A minibinder against a glycoside hydrolase family 13 N-terminal domain

Our starting design is a 67-residue minibinder that lays its strands alongside those of its target, a bacterial glycoside hydrolase family 13 N-terminal domain-containing protein. Every structure and binding effect here comes from computation, not measurement.

The target sequence: MSSNVTIGSSAPLGATVQPSGVNFSVYSKNVSLVELLLFDSEDDIKPARVIALDAQKNRTYHYWHVLVPGLEPGQLYGFRATGEFNPKQGLRGRRAAVRPG

The starting binder: SEPEIEETKDGILIVRLPDGTVVKFFKDSSIIYLSNSQIFSIDDDADEIIVADKNGKKWTIDFIPEN

Predicted complex (target, then binder):
Amino acid sequence: MSSNVTIGSSAPLGATVQPSGVNFSVYSKNVSLVELLLFDSEDDIKPARVIALDAQKNRTYHYWHVLVPGLEPGQLYGFRATGEFNPKQGLRGRRAAVRPG
Amino acid sequence: SEPEIEETKDGILIVRLPDGTVVKFFKDSSIIYLSNSQIFSIDDDADEIIVADKNGKKWTIDFIPEN
């Protein structure tokens, strides 16, 4: 199983299955670190793999991108983002509101 | 139908969109975990996350101080 990643493409947004792997692209402004998290199961609390994206190699404008070889369609994933100029400490003391648009 | 929001004992905030898309958030960091769906934007500057459901419809998840 390959553990190496390549820089990928900034478009299209989201997870795109390609012959060489899965391309991931996400828009995130004003953050210093973006990590791609891969999960083996919907019930897992911890990711099976954490891939830190390099701000110089894996960023085009505000799009963070990476190509991960060896992944199959349906791979469960998420992102973790950290901001330096306006740091957020997660969800402590906050509630969620969901709106269309 | 409307989006559903729940929090587990372990402090995971679960947002379920009307089409069955699930987005999970952890207390210690901003994490989007989607089952079979697309993540398009994480805009931490405005305390909001933008995701797309399976039909391509965009949803904004805002994190608002409780007081």

Two binder strands pair with the target's backbone. In the fifth, Phe40 and Ile42 hydrogen-bond to target Tyr27, while Ile39 and Ile42 rest against target Phe79. The seventh runs along the target's tail, from Arg95 to Gly101. Binder Asp47, Glu48 and Asp62 add salt bridges to basic target residues. Each variant carries mutations in the binder and is compared with the parent, the best design so far.

1. On this prediction, Ser35Arg, Asn36Met, Ile39Tyr and Lys58Trp would make binding weaker. In the parent, Ser35 hydrogen-bonds to target Glu42 and Ile39 lies against target Tyr77 and Phe79. The variant cannot be placed reliably, so crowding by the larger side chains is only a guess.

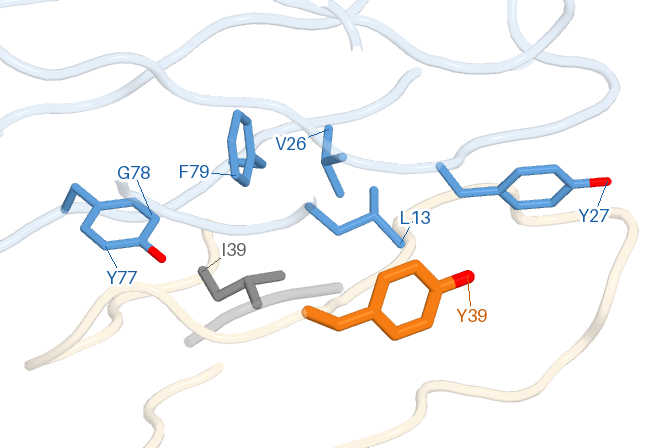
Ile39Tyr, laid onto the parent's pose near target Tyr77 and Phe79, with the old side chain gray, the new one orange and target residues blue. In every panel, a dashed line is a polar contact in that particular model; the discussion ignores those that don't recur across predictions.

2. The Ser37Tyr, Ile42Ser, Pro65His, Glu66Gln mutant should bind less avidly than the parent. Again no dependable pose emerges. Serine would remove much of the nonpolar surface that Ile42 offers target Val26 and Phe79, a plausible cost, but the other mutations may contribute.

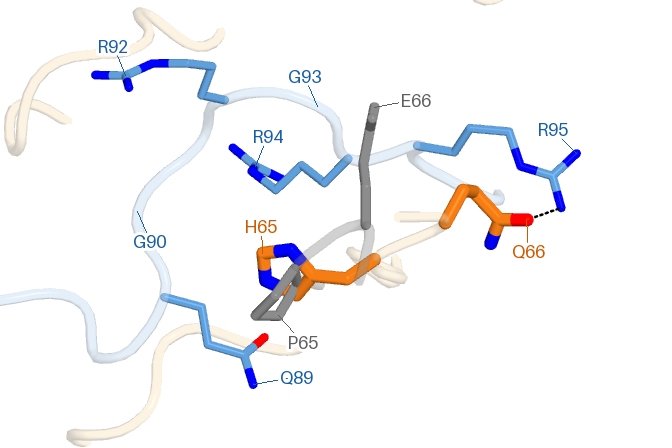
Pro65His and Glu66Gln near target Gly93, Arg94 and Arg95.

3. The Ile31Phe, Tyr33Val, Asn36Gln, Asp62Asn variant's predicted affinity stays about level. Position 31 loses its packing on target Leu37 and Arg80, and position 62 its salt bridge to target Arg99. Val33 gains backbone pairing with target Phe79, and Gln36 hydrogen-bonds to target Glu42, so the changes may cancel.

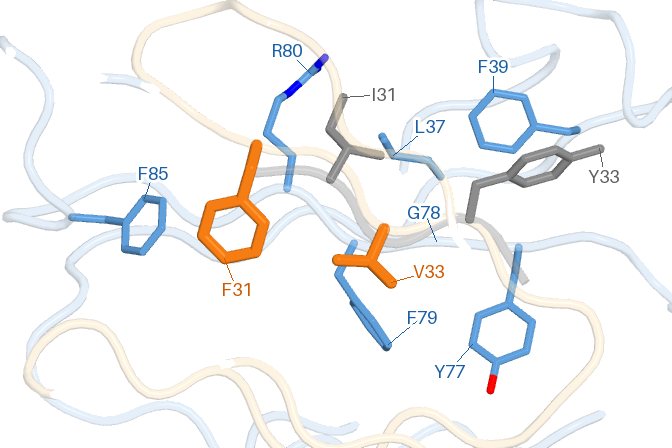
Tyr33Val and Ile31Phe near target Leu37, Phe39, Phe79 and Arg80.

4. In the Gln38Val variant, the modelled bond with the target is about as strong as the parent's. Valine still touches target Gly14 but cannot make glutamine's hydrogen bond to the backbone of target Ala15, which therefore looks dispensable.

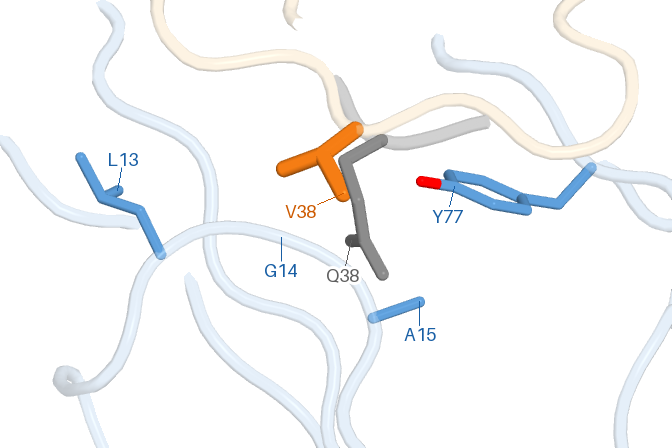
Gln38Val beside target Gly14 and Ala15.

5. Following Asp10Gln, Asp45Tyr, Thr60Asp and Asp62Ile, computed affinity is roughly maintained. The salt bridges to target Arg99 disappear, while binder Asp28 gains one to target Arg92 and Tyr45 meets target Phe85. Positions 60 and 62 keep their strand pairing, which may matter more than their charge.

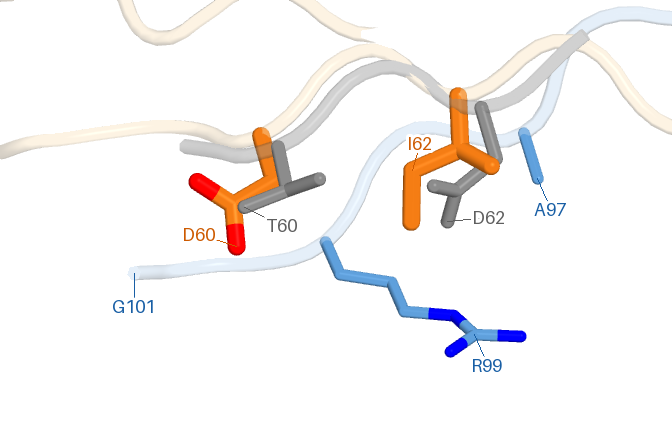
Thr60Asp and Asp62Ile along target Ala97, Arg99 and Gly101.

6. On this prediction, Ile61Leu would make binding little different. Both isomers sit against target Val98 from the seventh strand, suggesting that either nonpolar shape will do.

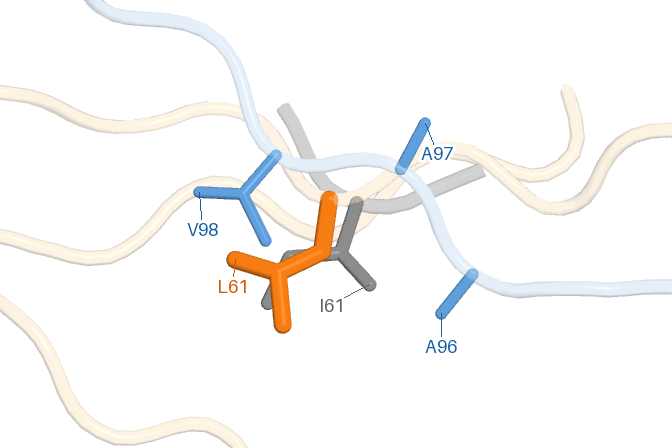
Ile61Leu beside target Val98.

7. The Lys27Leu, Gln38Lys, Phe63Tyr, Ile64Gln mutant should bind much as the parent does. Leu27 settles against the target's Gly90 to Arg92 loop. That may offset lost side-chain contact with target Gly14, Ala15, Arg94 and Arg95.

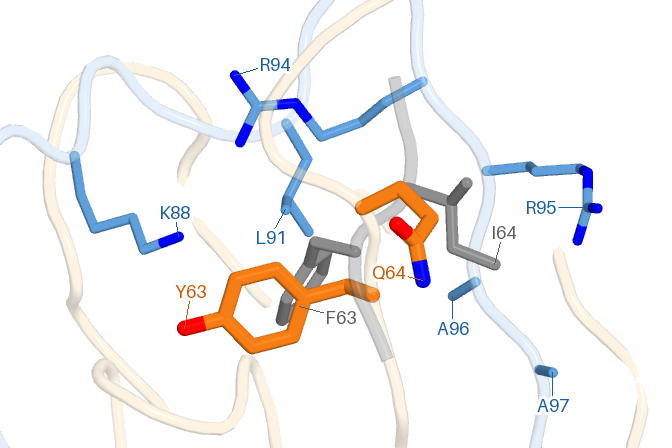
Phe63Tyr and Ile64Gln near target Leu91, Arg95 and Ala96.

8. The Ile32Gln variant's predicted affinity stays close to the parent's. Isoleucine, in the fourth strand, only grazes the target. Glutamine reaches target Leu37 and hydrogen-bonds to target Arg80, so new contacts need not bring a gain.

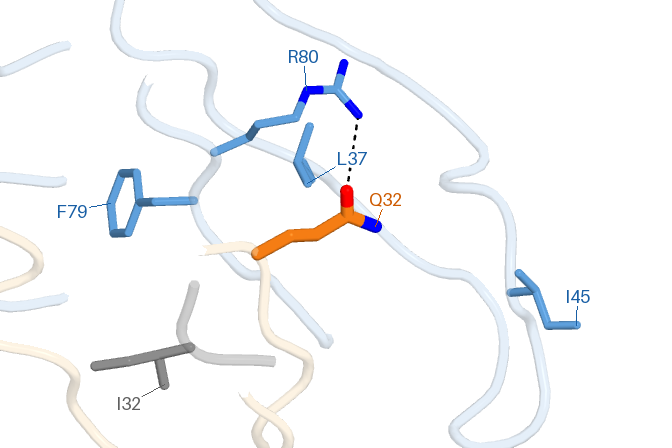
Ile32Gln near target Leu37 and Arg80, with the old binder laid onto the new pose.

9. In the Ser41Pro variant, the modelled bond with the target is weaker than the parent's. Ser41 touches target Tyr27, and both its neighbours pair with that residue's backbone. Proline lacks an amide hydrogen and restricts the chain, so it probably distorts this strand, and the binder finds no convincing placement.

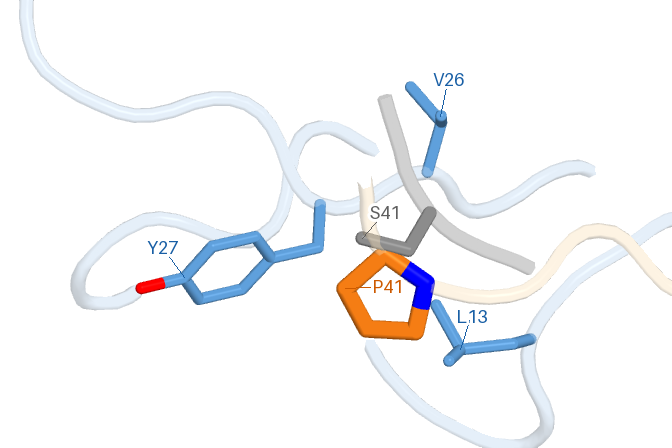
Ser41Pro near target Val26 and Tyr27.

10. Following Lys58Pro, computed affinity increases. Position 58 lies at the start of the seventh strand, where proline keeps the backbone bond to target Gly101 and adds packing against it. Binder Thr60 now pairs with that glycine too, and binder Asp44 meets target Val31, although Ser37 loses its bond to target Tyr77. The ring may steady the strand's end. This variant becomes the parent.

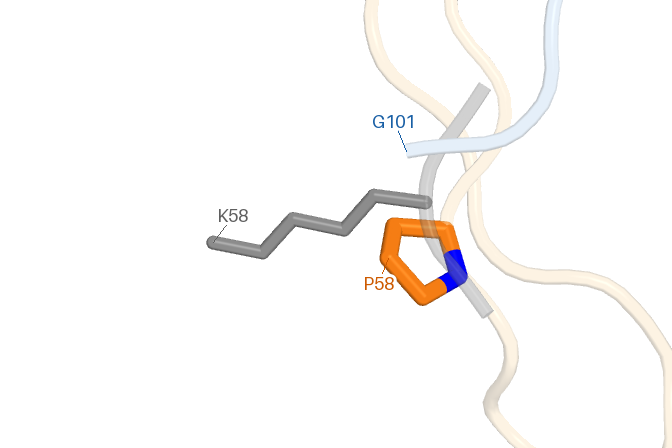
Lys58Pro beside target Gly101.

11. On this prediction, Leu17Met, Tyr33Phe, Ser35Phe and Ile42Gln would make binding far weaker. No trustworthy pose remains. Phe35 cannot make serine's hydrogen bond to target Glu42, and Gln42 would bring a polar group to target Val26 and Phe79. Either could be responsible.

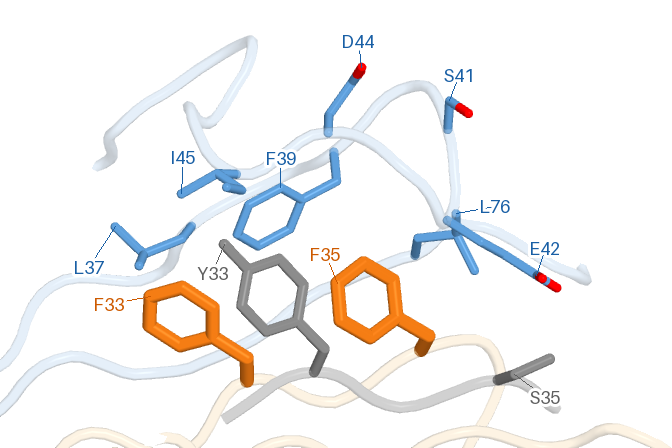
Tyr33Phe and Ser35Phe near target Phe39 and Glu42.

12. The Pro3Leu, Val15Trp, Ile39Ser, Asp47Gln mutant should bind far less avidly than the parent. The original residues cover target Val98, lie along target Tyr77 to Phe79, and form a salt bridge with target Arg94. With all of these altered and the placement uncertain, we cannot single out a cause.

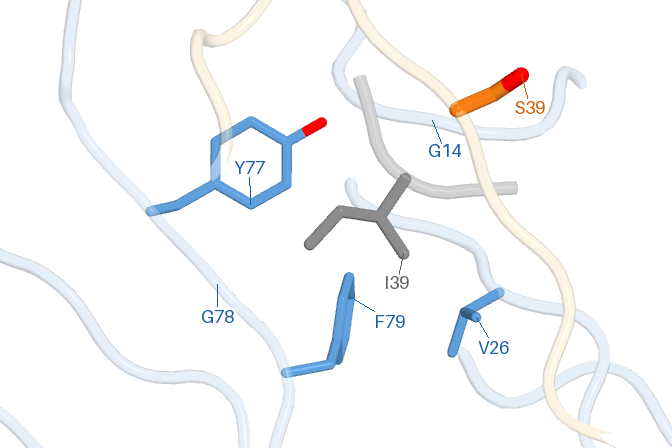
Ile39Ser near target Tyr77, Gly78 and Phe79.

13. The Tyr33Ala variant's predicted affinity stays about level. The ring's contact with target Phe39 goes, but binder Ala33 and Ile31 pair with the backbone of target Phe79 and Ala81. Side-chain packing seems to be traded evenly for strand pairing.

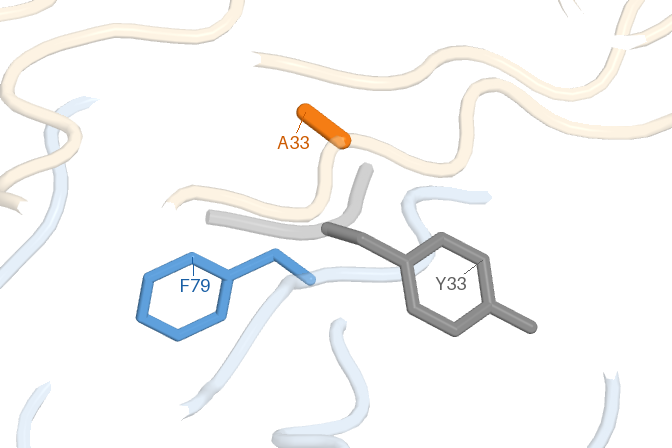
Tyr33Ala near target Phe79, with the old binder laid onto the new pose.

14. In the Ile32Lys, Tyr33Ser, Asp45Asn, Pro58Lys variant, the modelled bond is about as strong as the parent's. Lys32 takes over contact with target Phe39, and Ser33 pairs with target Tyr77. Undoing the proline removes its packing on target Gly101, so either the other mutations compensate or its advantage is modest.

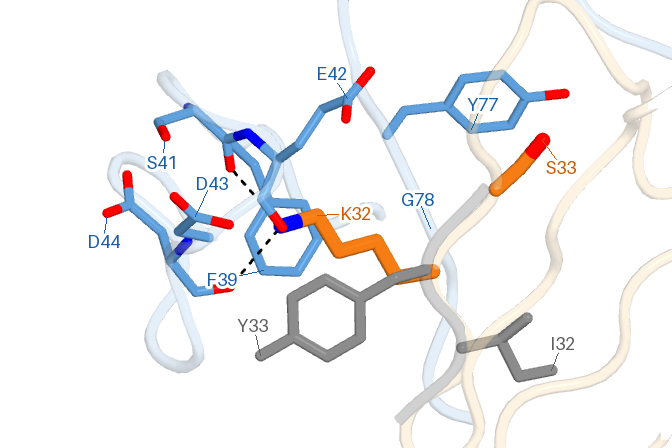
Tyr33Ser and Ile32Lys near target Phe39 and Tyr77.

15. Following Ile42Phe, Asp47Asn, Trp59Tyr and Thr60Ile, computed affinity is roughly maintained. Phe42 keeps its contact with target Val26 and Phe79 and extends to target Val34 and Ala81, while Asn47 gives up the salt bridge to target Arg94. A larger nonpolar residue apparently can fit at position 42.

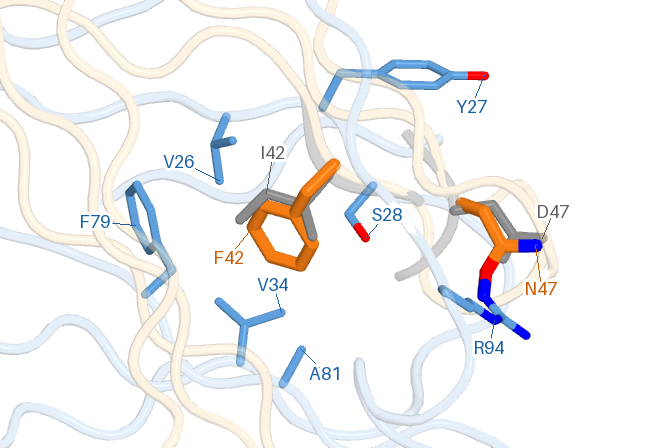
Ile42Phe and Asp47Asn with target Val26, Phe79, Ala81 and Arg94.

16. On this prediction, Asp28Ser, Ile39Arg, Ile42Phe and Asp44Lys would make binding weaker. Arg39 leaves target Tyr77 and Phe79 for target Leu13, Phe42 no longer rests on target Val26 or Phe79, and Lys44 only brushes target Val31. Since Phe42 was just tolerated, its companions probably contribute to the loss.

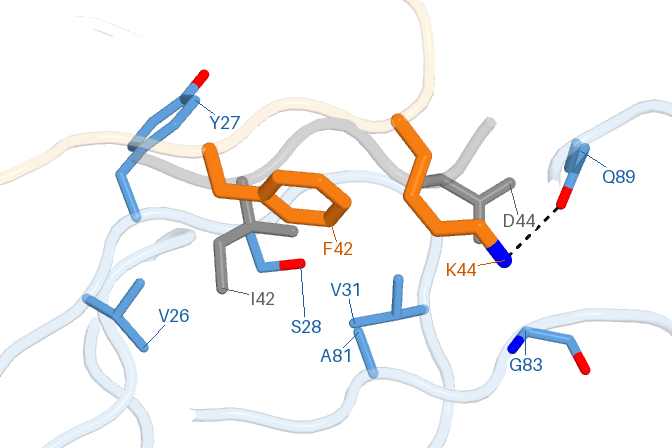
Ile42Phe and Asp44Lys near target Tyr27, Val31 and Ala81.

17. The Phe25Ala, Ile31Val, Tyr33Ala, Asp44Ile mutant should bind far more avidly than the parent. Val31 and Ala33 pair with the backbone of target Phe79 and Tyr77. Ala25 lets go of target Leu91, which Val31 now touches. In its loop, Ile44 keeps aspartate's contact with target Val31 and adds target Gln89 and Gly90. Smaller side chains may let the strands close up while isoleucine covers nonpolar surface, but no mutation can take sole credit, and Tyr33Ala alone was neutral. This variant becomes the parent.

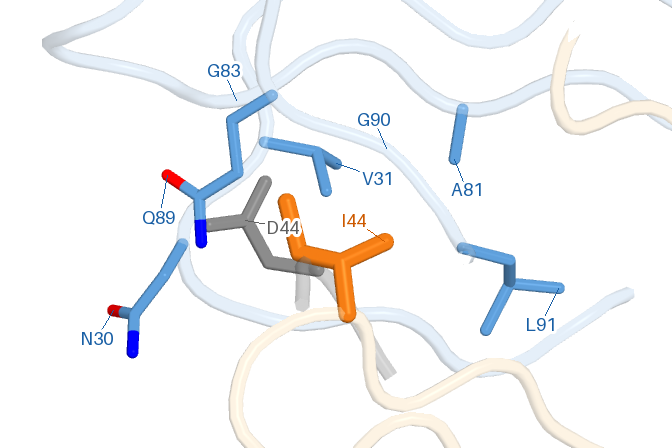
Asp44Ile among target Val31, Gln89, Gly90 and Leu91.

18. The Ser29Ile, Leu34Lys, Ser41Thr, Asp45Gly variant's predicted affinity sinks far below the parent's. Ile29 loses serine's hydrogen bond to the backbone of target Leu91, Gly45 loses those to target Asn30 and Gln89, and binder Val31 shifts its pairing from target Phe79 to Ala81. Lys34's new hydrogen bonds around target Glu42 apparently cannot compensate.

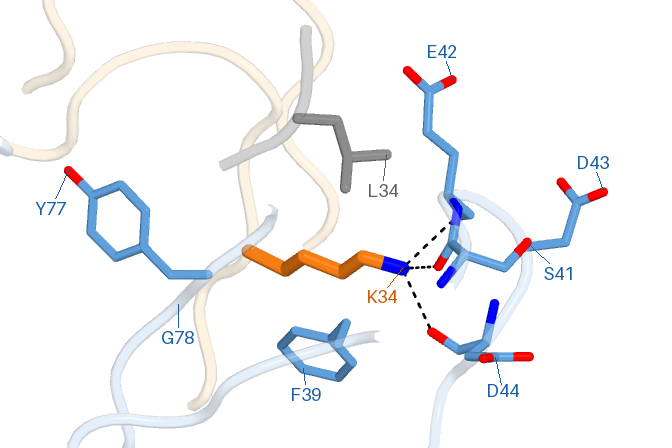
Leu34Lys near target Phe39, Glu42 and Asp44, with the old binder laid onto the new pose.

19. In the Phe40Trp variant, the modelled bond is about as strong as the parent's. Tryptophan loses contact with target Gly14 but still leans on target Leu13 and pairs with target Tyr27, so either aromatic seems acceptable.

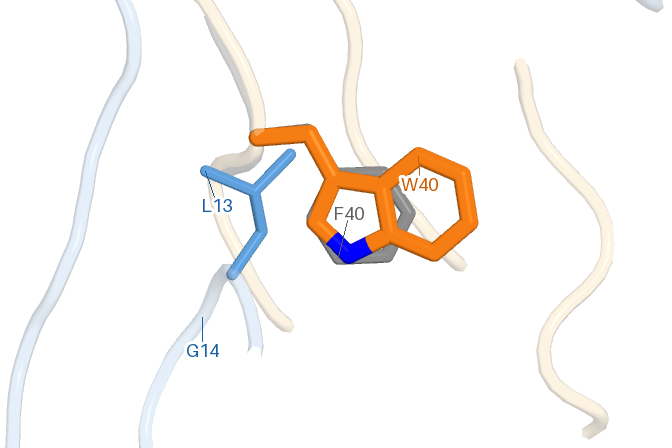
Phe40Trp beside target Leu13 and Gly14.

The best design is therefore variant 17, which carries Phe25Ala, Ile31Val, Tyr33Ala, Asp44Ile and the earlier Lys58Pro. It is predicted to bind far more strongly than the starting design, with a confidently modelled interface.

Its sequence: SEPEIEETKDGILIVRLPDGTVVKAFKDSSVIALSNSQIFSIDIDADEIIVADKNGKPWTIDFIPEN

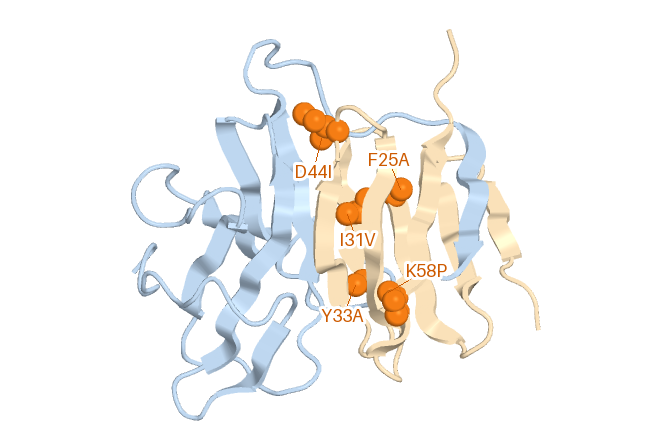
The final complex, with the target pale blue, the binder pale orange and side chains that differ from the start as orange spheres.

So what does this target want? The predictions favor backbone pairing: binder positions 31 and 33 with target Phe79 and Tyr77, positions 40 and 42 with target Tyr27, and positions 58 to 64 with the target's tail. They favor nonpolar side chains at 39, 42 and 61, an aromatic at 40 and proline at 58. They also favor, as a set, small residues at 25, 31 and 33 with isoleucine at 44. The salt bridges from 47 and 62 look negotiable.

The clearest thing to avoid is proline at 41. Polar replacements at 39 or 42, and giving up Ser29 and Asp45 in the final design, also accompany weaker predicted binding, though always alongside other mutations.